# Designing a nanobody against ribosomal RNA large subunit methyltransferase H

The target is ribosomal RNA large subunit methyltransferase H from a Gammaproteobacteria bacterium.

Target sequence: MRLEVISISNKLTKWEDETLRFYLKQISSFANITIQNIKPAQGRNLSIREVQTNEEKNISKRIKPDSLIISFDRKGKQLDSLQFADLTQKFLSSGRSCSLIIGGSYGLSESFLAKSDHVISFSALTFPHKLFKILLIEQLYRSITIIQNKSYHK

Starting nanobody, numbered sequentially along the chain: QVQLQESGGGLVQAGGSLRLSCAASGTGFTIILMGWYRQAPGKERELVAGITIFGSPFYADSVKGRFTISRDNAKNTVYLQMNSLKPEDTAVYYCAVLAVSDSNPSESYDYWGQGTQVTVSS

Nothing here comes from measurement; every structure and every effect on binding is a prediction.

1. What does S106D do in the binder's CDR3 loop? It is predicted to strengthen binding. Ser106 only grazes the target's Asn10, Ser105 and Lys130, whereas Asp106 forms a hydrogen bond with that Ser105. A defined polar contact probably serves better than several loose ones, and this design becomes the running best.

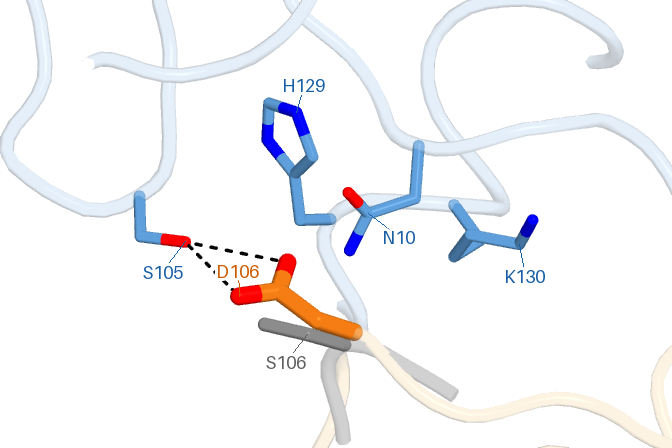
S106D beside target Asn10, Ser105, His129 and Lys130, with the old side chain gray, the new one orange and target residues blue. Here and below, any dashes link polar atoms that lie close in one sampled model; the text follows the consensus of the predictions, so the two can differ.

2. How does L33F fare in CDR1? The replacement is predicted to weaken binding and is dropped. Leu33 rests against the target's Trp15 and Thr19, but with phenylalanine the binder cannot be placed reliably. The rigid ring may fit this helical surface poorly.

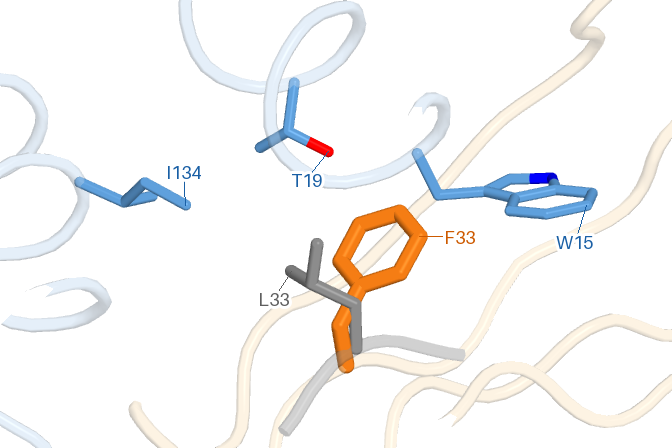
L33F with target Trp15, Thr19 and Ile134.

3. Does Y59L, in CDR2, make a difference? Predicted binding stays about the same. Tyrosine and leucine both just brush the target's Phe22, suggesting that little depends on this side chain. The running best keeps Tyr59.

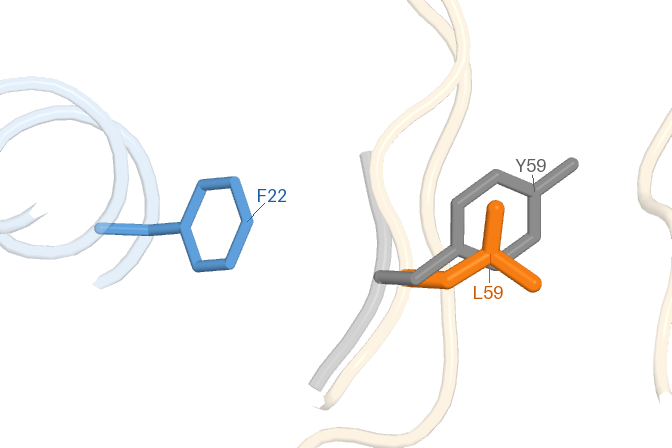
Y59L beside target Phe22.

4. What follows from P105S in CDR3? The prediction for binding hardly moves, and proline stays. Either residue lies against the target's Pro128, so the binder's proline ring seems unnecessary for that contact. An added contact between binder Leu33 and target Ile134 brings no clear benefit.

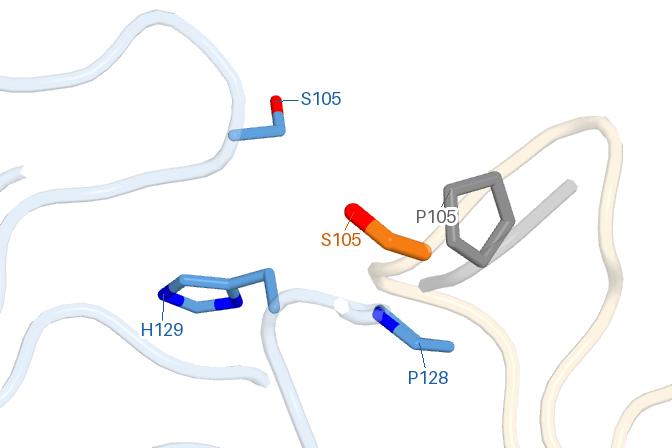
P105S near target Ser105, Pro128 and His129.

5. What happens with G35E in CDR1? This step is predicted to weaken binding greatly, so glycine remains. Gly35 lightly touches the target's Trp15, while the glutamate variant has no dependable binding arrangement. A long, charged side chain plausibly lacks room here.

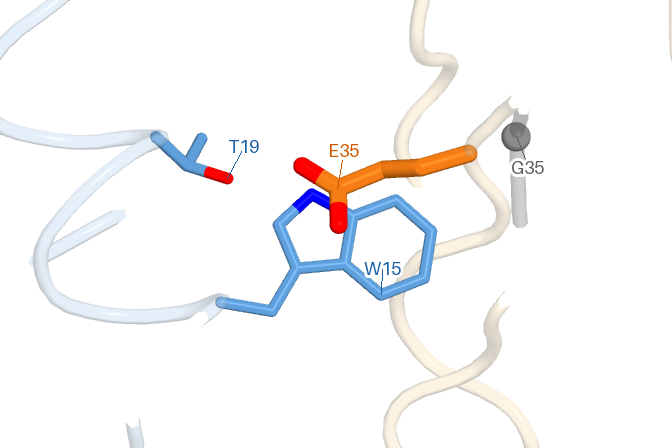
G35E, laid onto the earlier design's pose, with target Trp15 and Thr19.

6. How do I32W, L33G and L98W work together? They are predicted to weaken binding, and none is kept. In CDR1, Trp32 adds the target's Phe127 and Pro128 to isoleucine's contact with Leu131. In CDR3, Trp98 gives up target Thr13, reaches Leu131 and Ile134, and hydrogen-bonds to Glu16. Gly33, however, loses leucine's packing against target Trp15 and Thr19, and binder Phe54 parts from target Leu131. Those losses may outweigh the new aromatic contacts, though no single replacement can be blamed.

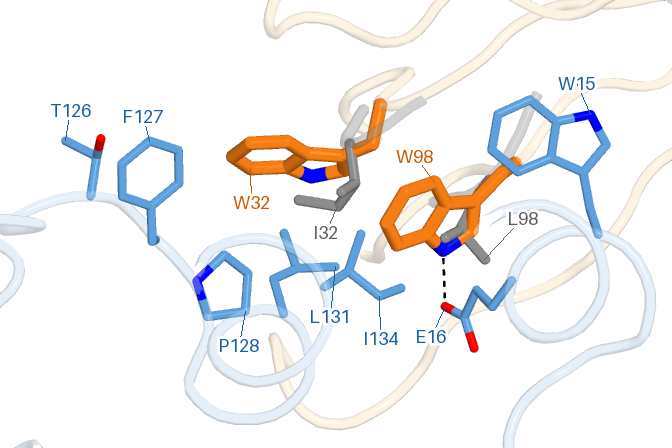
L98W and I32W among target Trp15, Glu16, Thr126, Phe127, Pro128, Leu131 and Ile134.

7. What comes of combining F54L, L98S and P105E? The trio is predicted to strengthen binding and enters the running best. In CDR2, Leu54 retains phenylalanine's contacts with target Phe127 and Leu135, trades Leu131 for Glu138, and hydrogen-bonds through its backbone to Arg142. Ser98 gives up leucine's packing with target Thr13 and Trp15 but offers Glu16 a hydrogen bond. Glu105 stays against target Pro128 and adds a bond between its backbone and that of Lys130. Binder Ile32, Leu33 and Val100 also gain contacts. Better polar pairing may explain the result, but the credit belongs to the set.

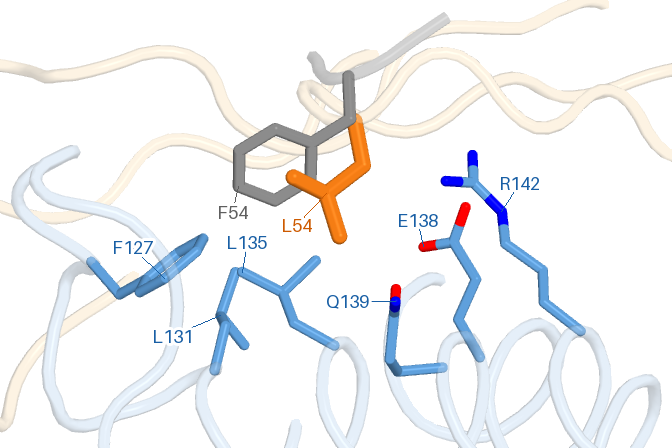
F54L with target Phe127, Leu131, Leu135, Glu138, Gln139 and Arg142.

8. Where do G55I, S56H and F58W take CDR2? Predicted binding is essentially unchanged, so the running best stands. Ile55 has no lasting contact where glycine skimmed the target's Glu138 and Arg142. His56 hydrogen-bonds to both, as serine did, but lacks serine's backbone bonds to target Tyr23 and Glu138. Trp58 covers the same target residues as phenylalanine: Trp15, Thr19, Phe22 and Tyr23. The extra bulk appears to add little overall.

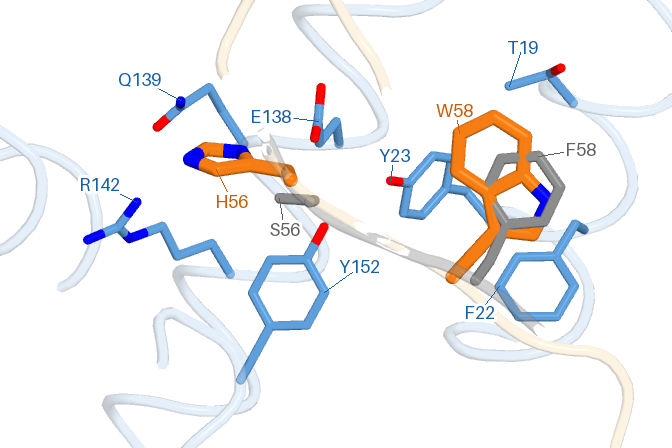
S56H and F58W with target Thr19, Phe22, Tyr23, Glu138, Gln139, Arg142 and Tyr152.

9. What is the effect of M34Y in CDR1? It leaves predicted binding about level and is not adopted. Both side chains make only glancing contact with the target's Trp15. Binder Ile32 and Val100 lose contacts while binder Asp110 escapes the nearby negative charge of target Glu16, shifts that may offset one another.

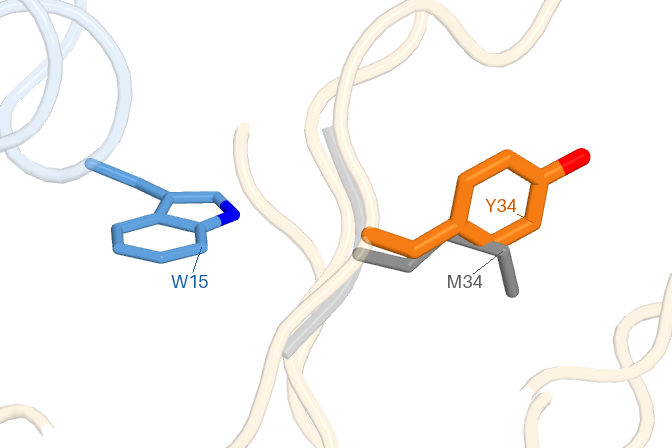
M34Y beside target Trp15.

10. How does CDR3 respond to S98V? Binding is predicted to be much the same, and serine is retained. Valine exchanges the hydrogen bond to target Glu16 for added packing against Trp15, while binder Glu107 gains a bond to target Asn10. Either a small polar or a small nonpolar side chain seems acceptable at position 98.

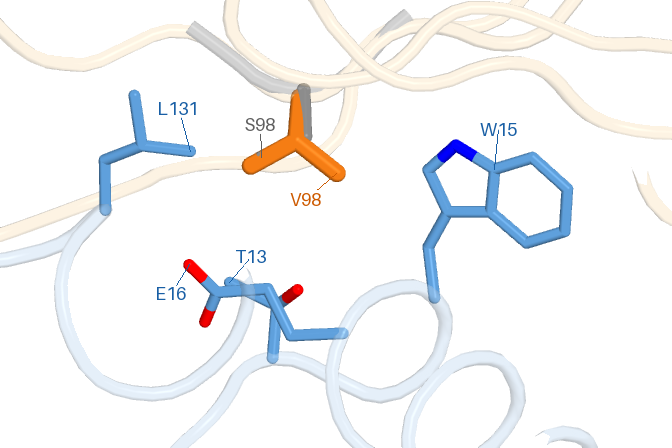
S98V with target Thr13, Trp15, Glu16 and Leu131.

11. What do G35P, L54V and F58I do as a group? This combination is predicted to weaken binding and is set aside. Pro35, like glycine, hardly engages the target. Val54 loses target Phe127 and the backbone bond to Arg142, and Ile58 keeps target Phe22 and Tyr23 but loses Trp15 and Thr19. The smaller side chains may lack reach, and proline may strain the backbone, but their effects cannot be separated.

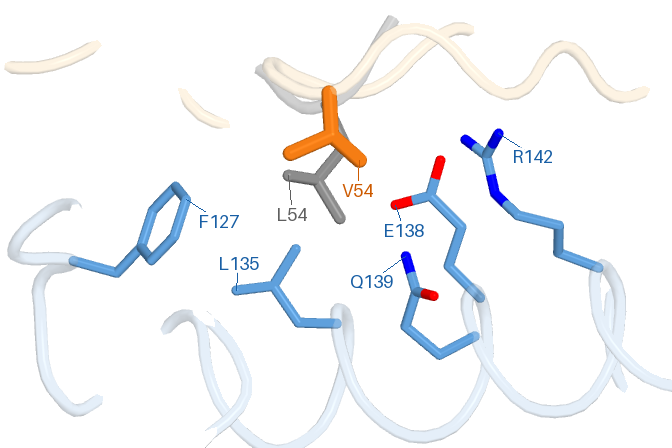
L54V with target Phe127, Leu135, Glu138, Gln139 and Arg142.

12. What about A96S, S108A and D110L in CDR3? Together they are predicted to weaken binding sharply, and all are discarded. In the running best, Ala96 grazes target Trp15, Ser108 hydrogen-bonds to target Glu16 and Lys130, and Asp110 bonds to target Thr13 and the Trp15 backbone. The variant yields no trustworthy complex. Removing those polar groups is a plausible cause, even though leucine also eliminates a negative charge near Glu16.

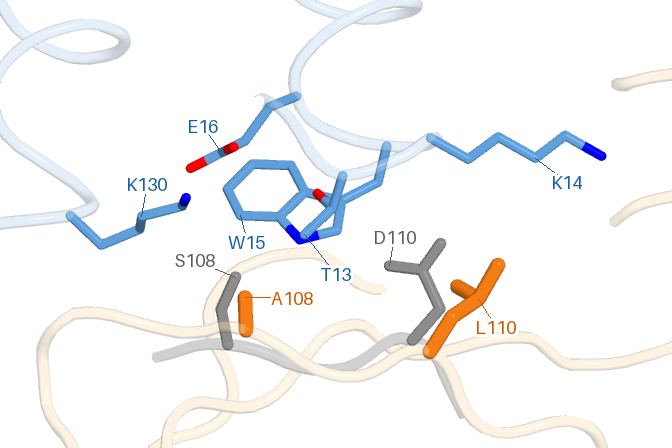
D110L and S108A with target Thr13, Lys14, Trp15, Glu16 and Lys130.

13. How does G35N turn out? Asparagine is predicted to weaken binding, so Gly35 stays. Where glycine merely brushed target Trp15, Asn35 hydrogen-bonds to Thr19. Yet binder Thr30 loses target Pro128, and binder Asp106 loses its backbone bond to target Asn10. As with glutamate, filling this space may disturb how the binder sits.

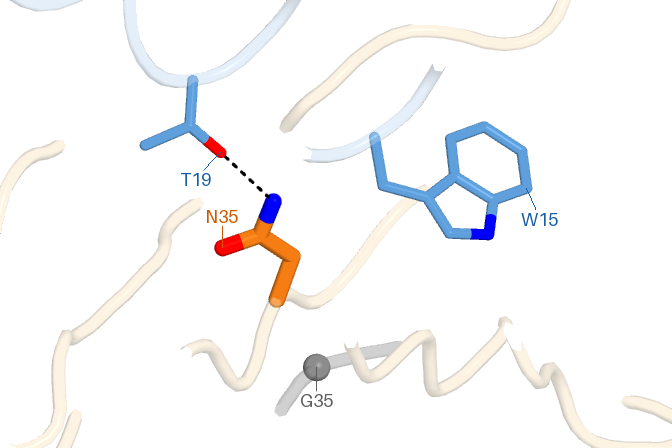
G35N beside target Trp15 and Thr19.

14. What does S108L change? The replacement is predicted to weaken binding substantially and is rejected. Leucine still touches the target's Glu16 and Lys130, but its side chain cannot make serine's hydrogen bonds. Binder Thr30, Ile32 and Leu33 lose contacts too. This charged pair apparently prefers a small polar partner.

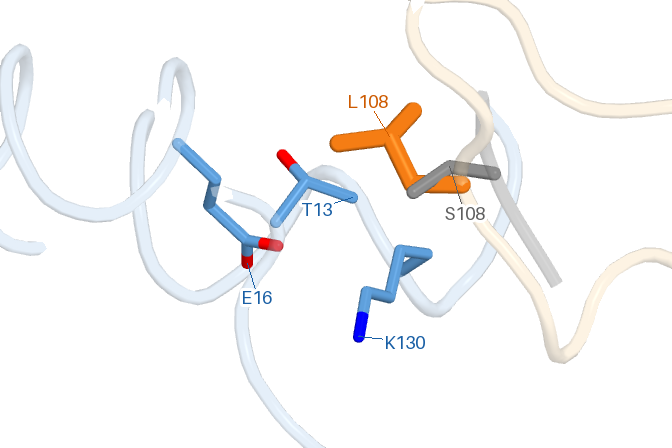
S108L with target Thr13, Glu16 and Lys130.

15. How does S56T fare in CDR2? It is predicted to strengthen binding and joins the running best. Threonine preserves serine's side-chain hydrogen bonds to target Glu138 and Arg142 and its backbone bonds to Tyr23 and Glu138. It also nestles against target Tyr23 and Tyr141. The extra methyl group probably adds enough packing to outweigh the lost bond between binder Asp110 and the target's Trp15 backbone.

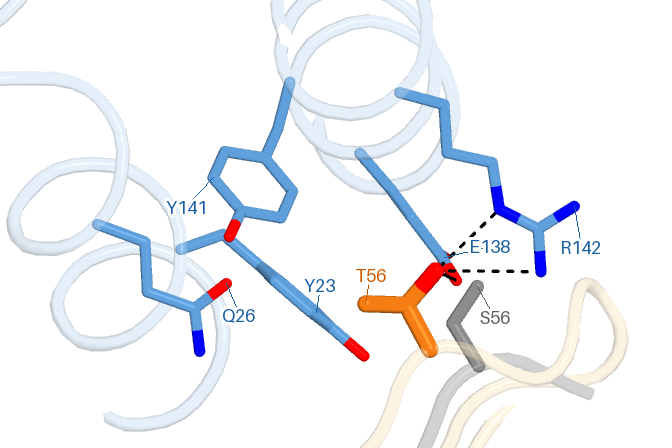
S56T with target Tyr23, Gln26, Glu138, Tyr141 and Arg142.

The best design overall carries F54L, S56T, L98S, P105E and S106D. It is predicted to bind far more strongly than the starting nanobody, and its interface is modelled with confidence.

Final sequence: QVQLQESGGGLVQAGGSLRLSCAASGTGFTIILMGWYRQAPGKERELVAGITILGTPFYADSVKGRFTISRDNAKNTVYLQMNSLKPEDTAVYYCAVSAVSDSNEDESYDYWGQGTQVTVSS

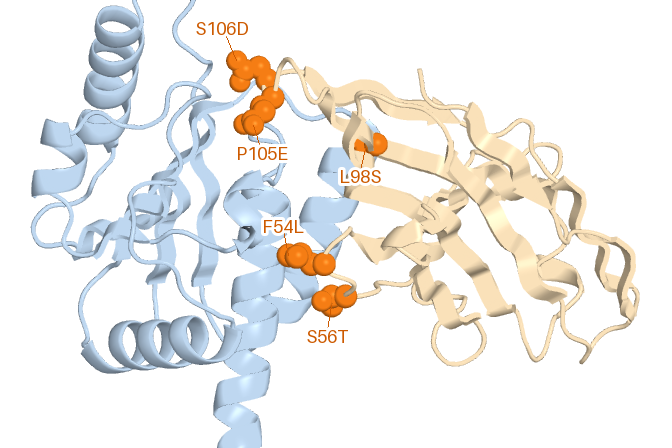
The final complex, with the target pale blue, the binder pale orange and side chains that differ from the start as orange spheres.

What does this target want from a binder? The predictions favor hydrophobic cover for the target helix bearing Trp15, Thr19, Phe22 and Tyr23, supplied by the binder's Leu33, Tyr37, Leu47 and an aromatic residue at 58. Binder Ile32, Ile53, Leu54 and Val100 similarly cover the target patch formed by Phe127, Pro128, Leu131 and Leu135.

Around these surfaces, they favor compact hydrogen-bonding side chains: Thr56 for the target's Glu138 and Arg142, Ser108 for its Glu16 and Lys130, and Asp106 for its Ser105. Binder Asp110 bonds to target Thr13 and Trp15, although its contribution is never isolated. Likewise, binder Leu54, Ser98 and Glu105 are favored as a group, with valine doing about as well at 98.

The predictions argue against replacing the binder's Gly35, putting phenylalanine at 33 or placing a hydrophobic side chain at 108. Extra bulk alone offers little, and the clearest predicted gain from packing comes from a small addition that keeps the residue's existing hydrogen bonds.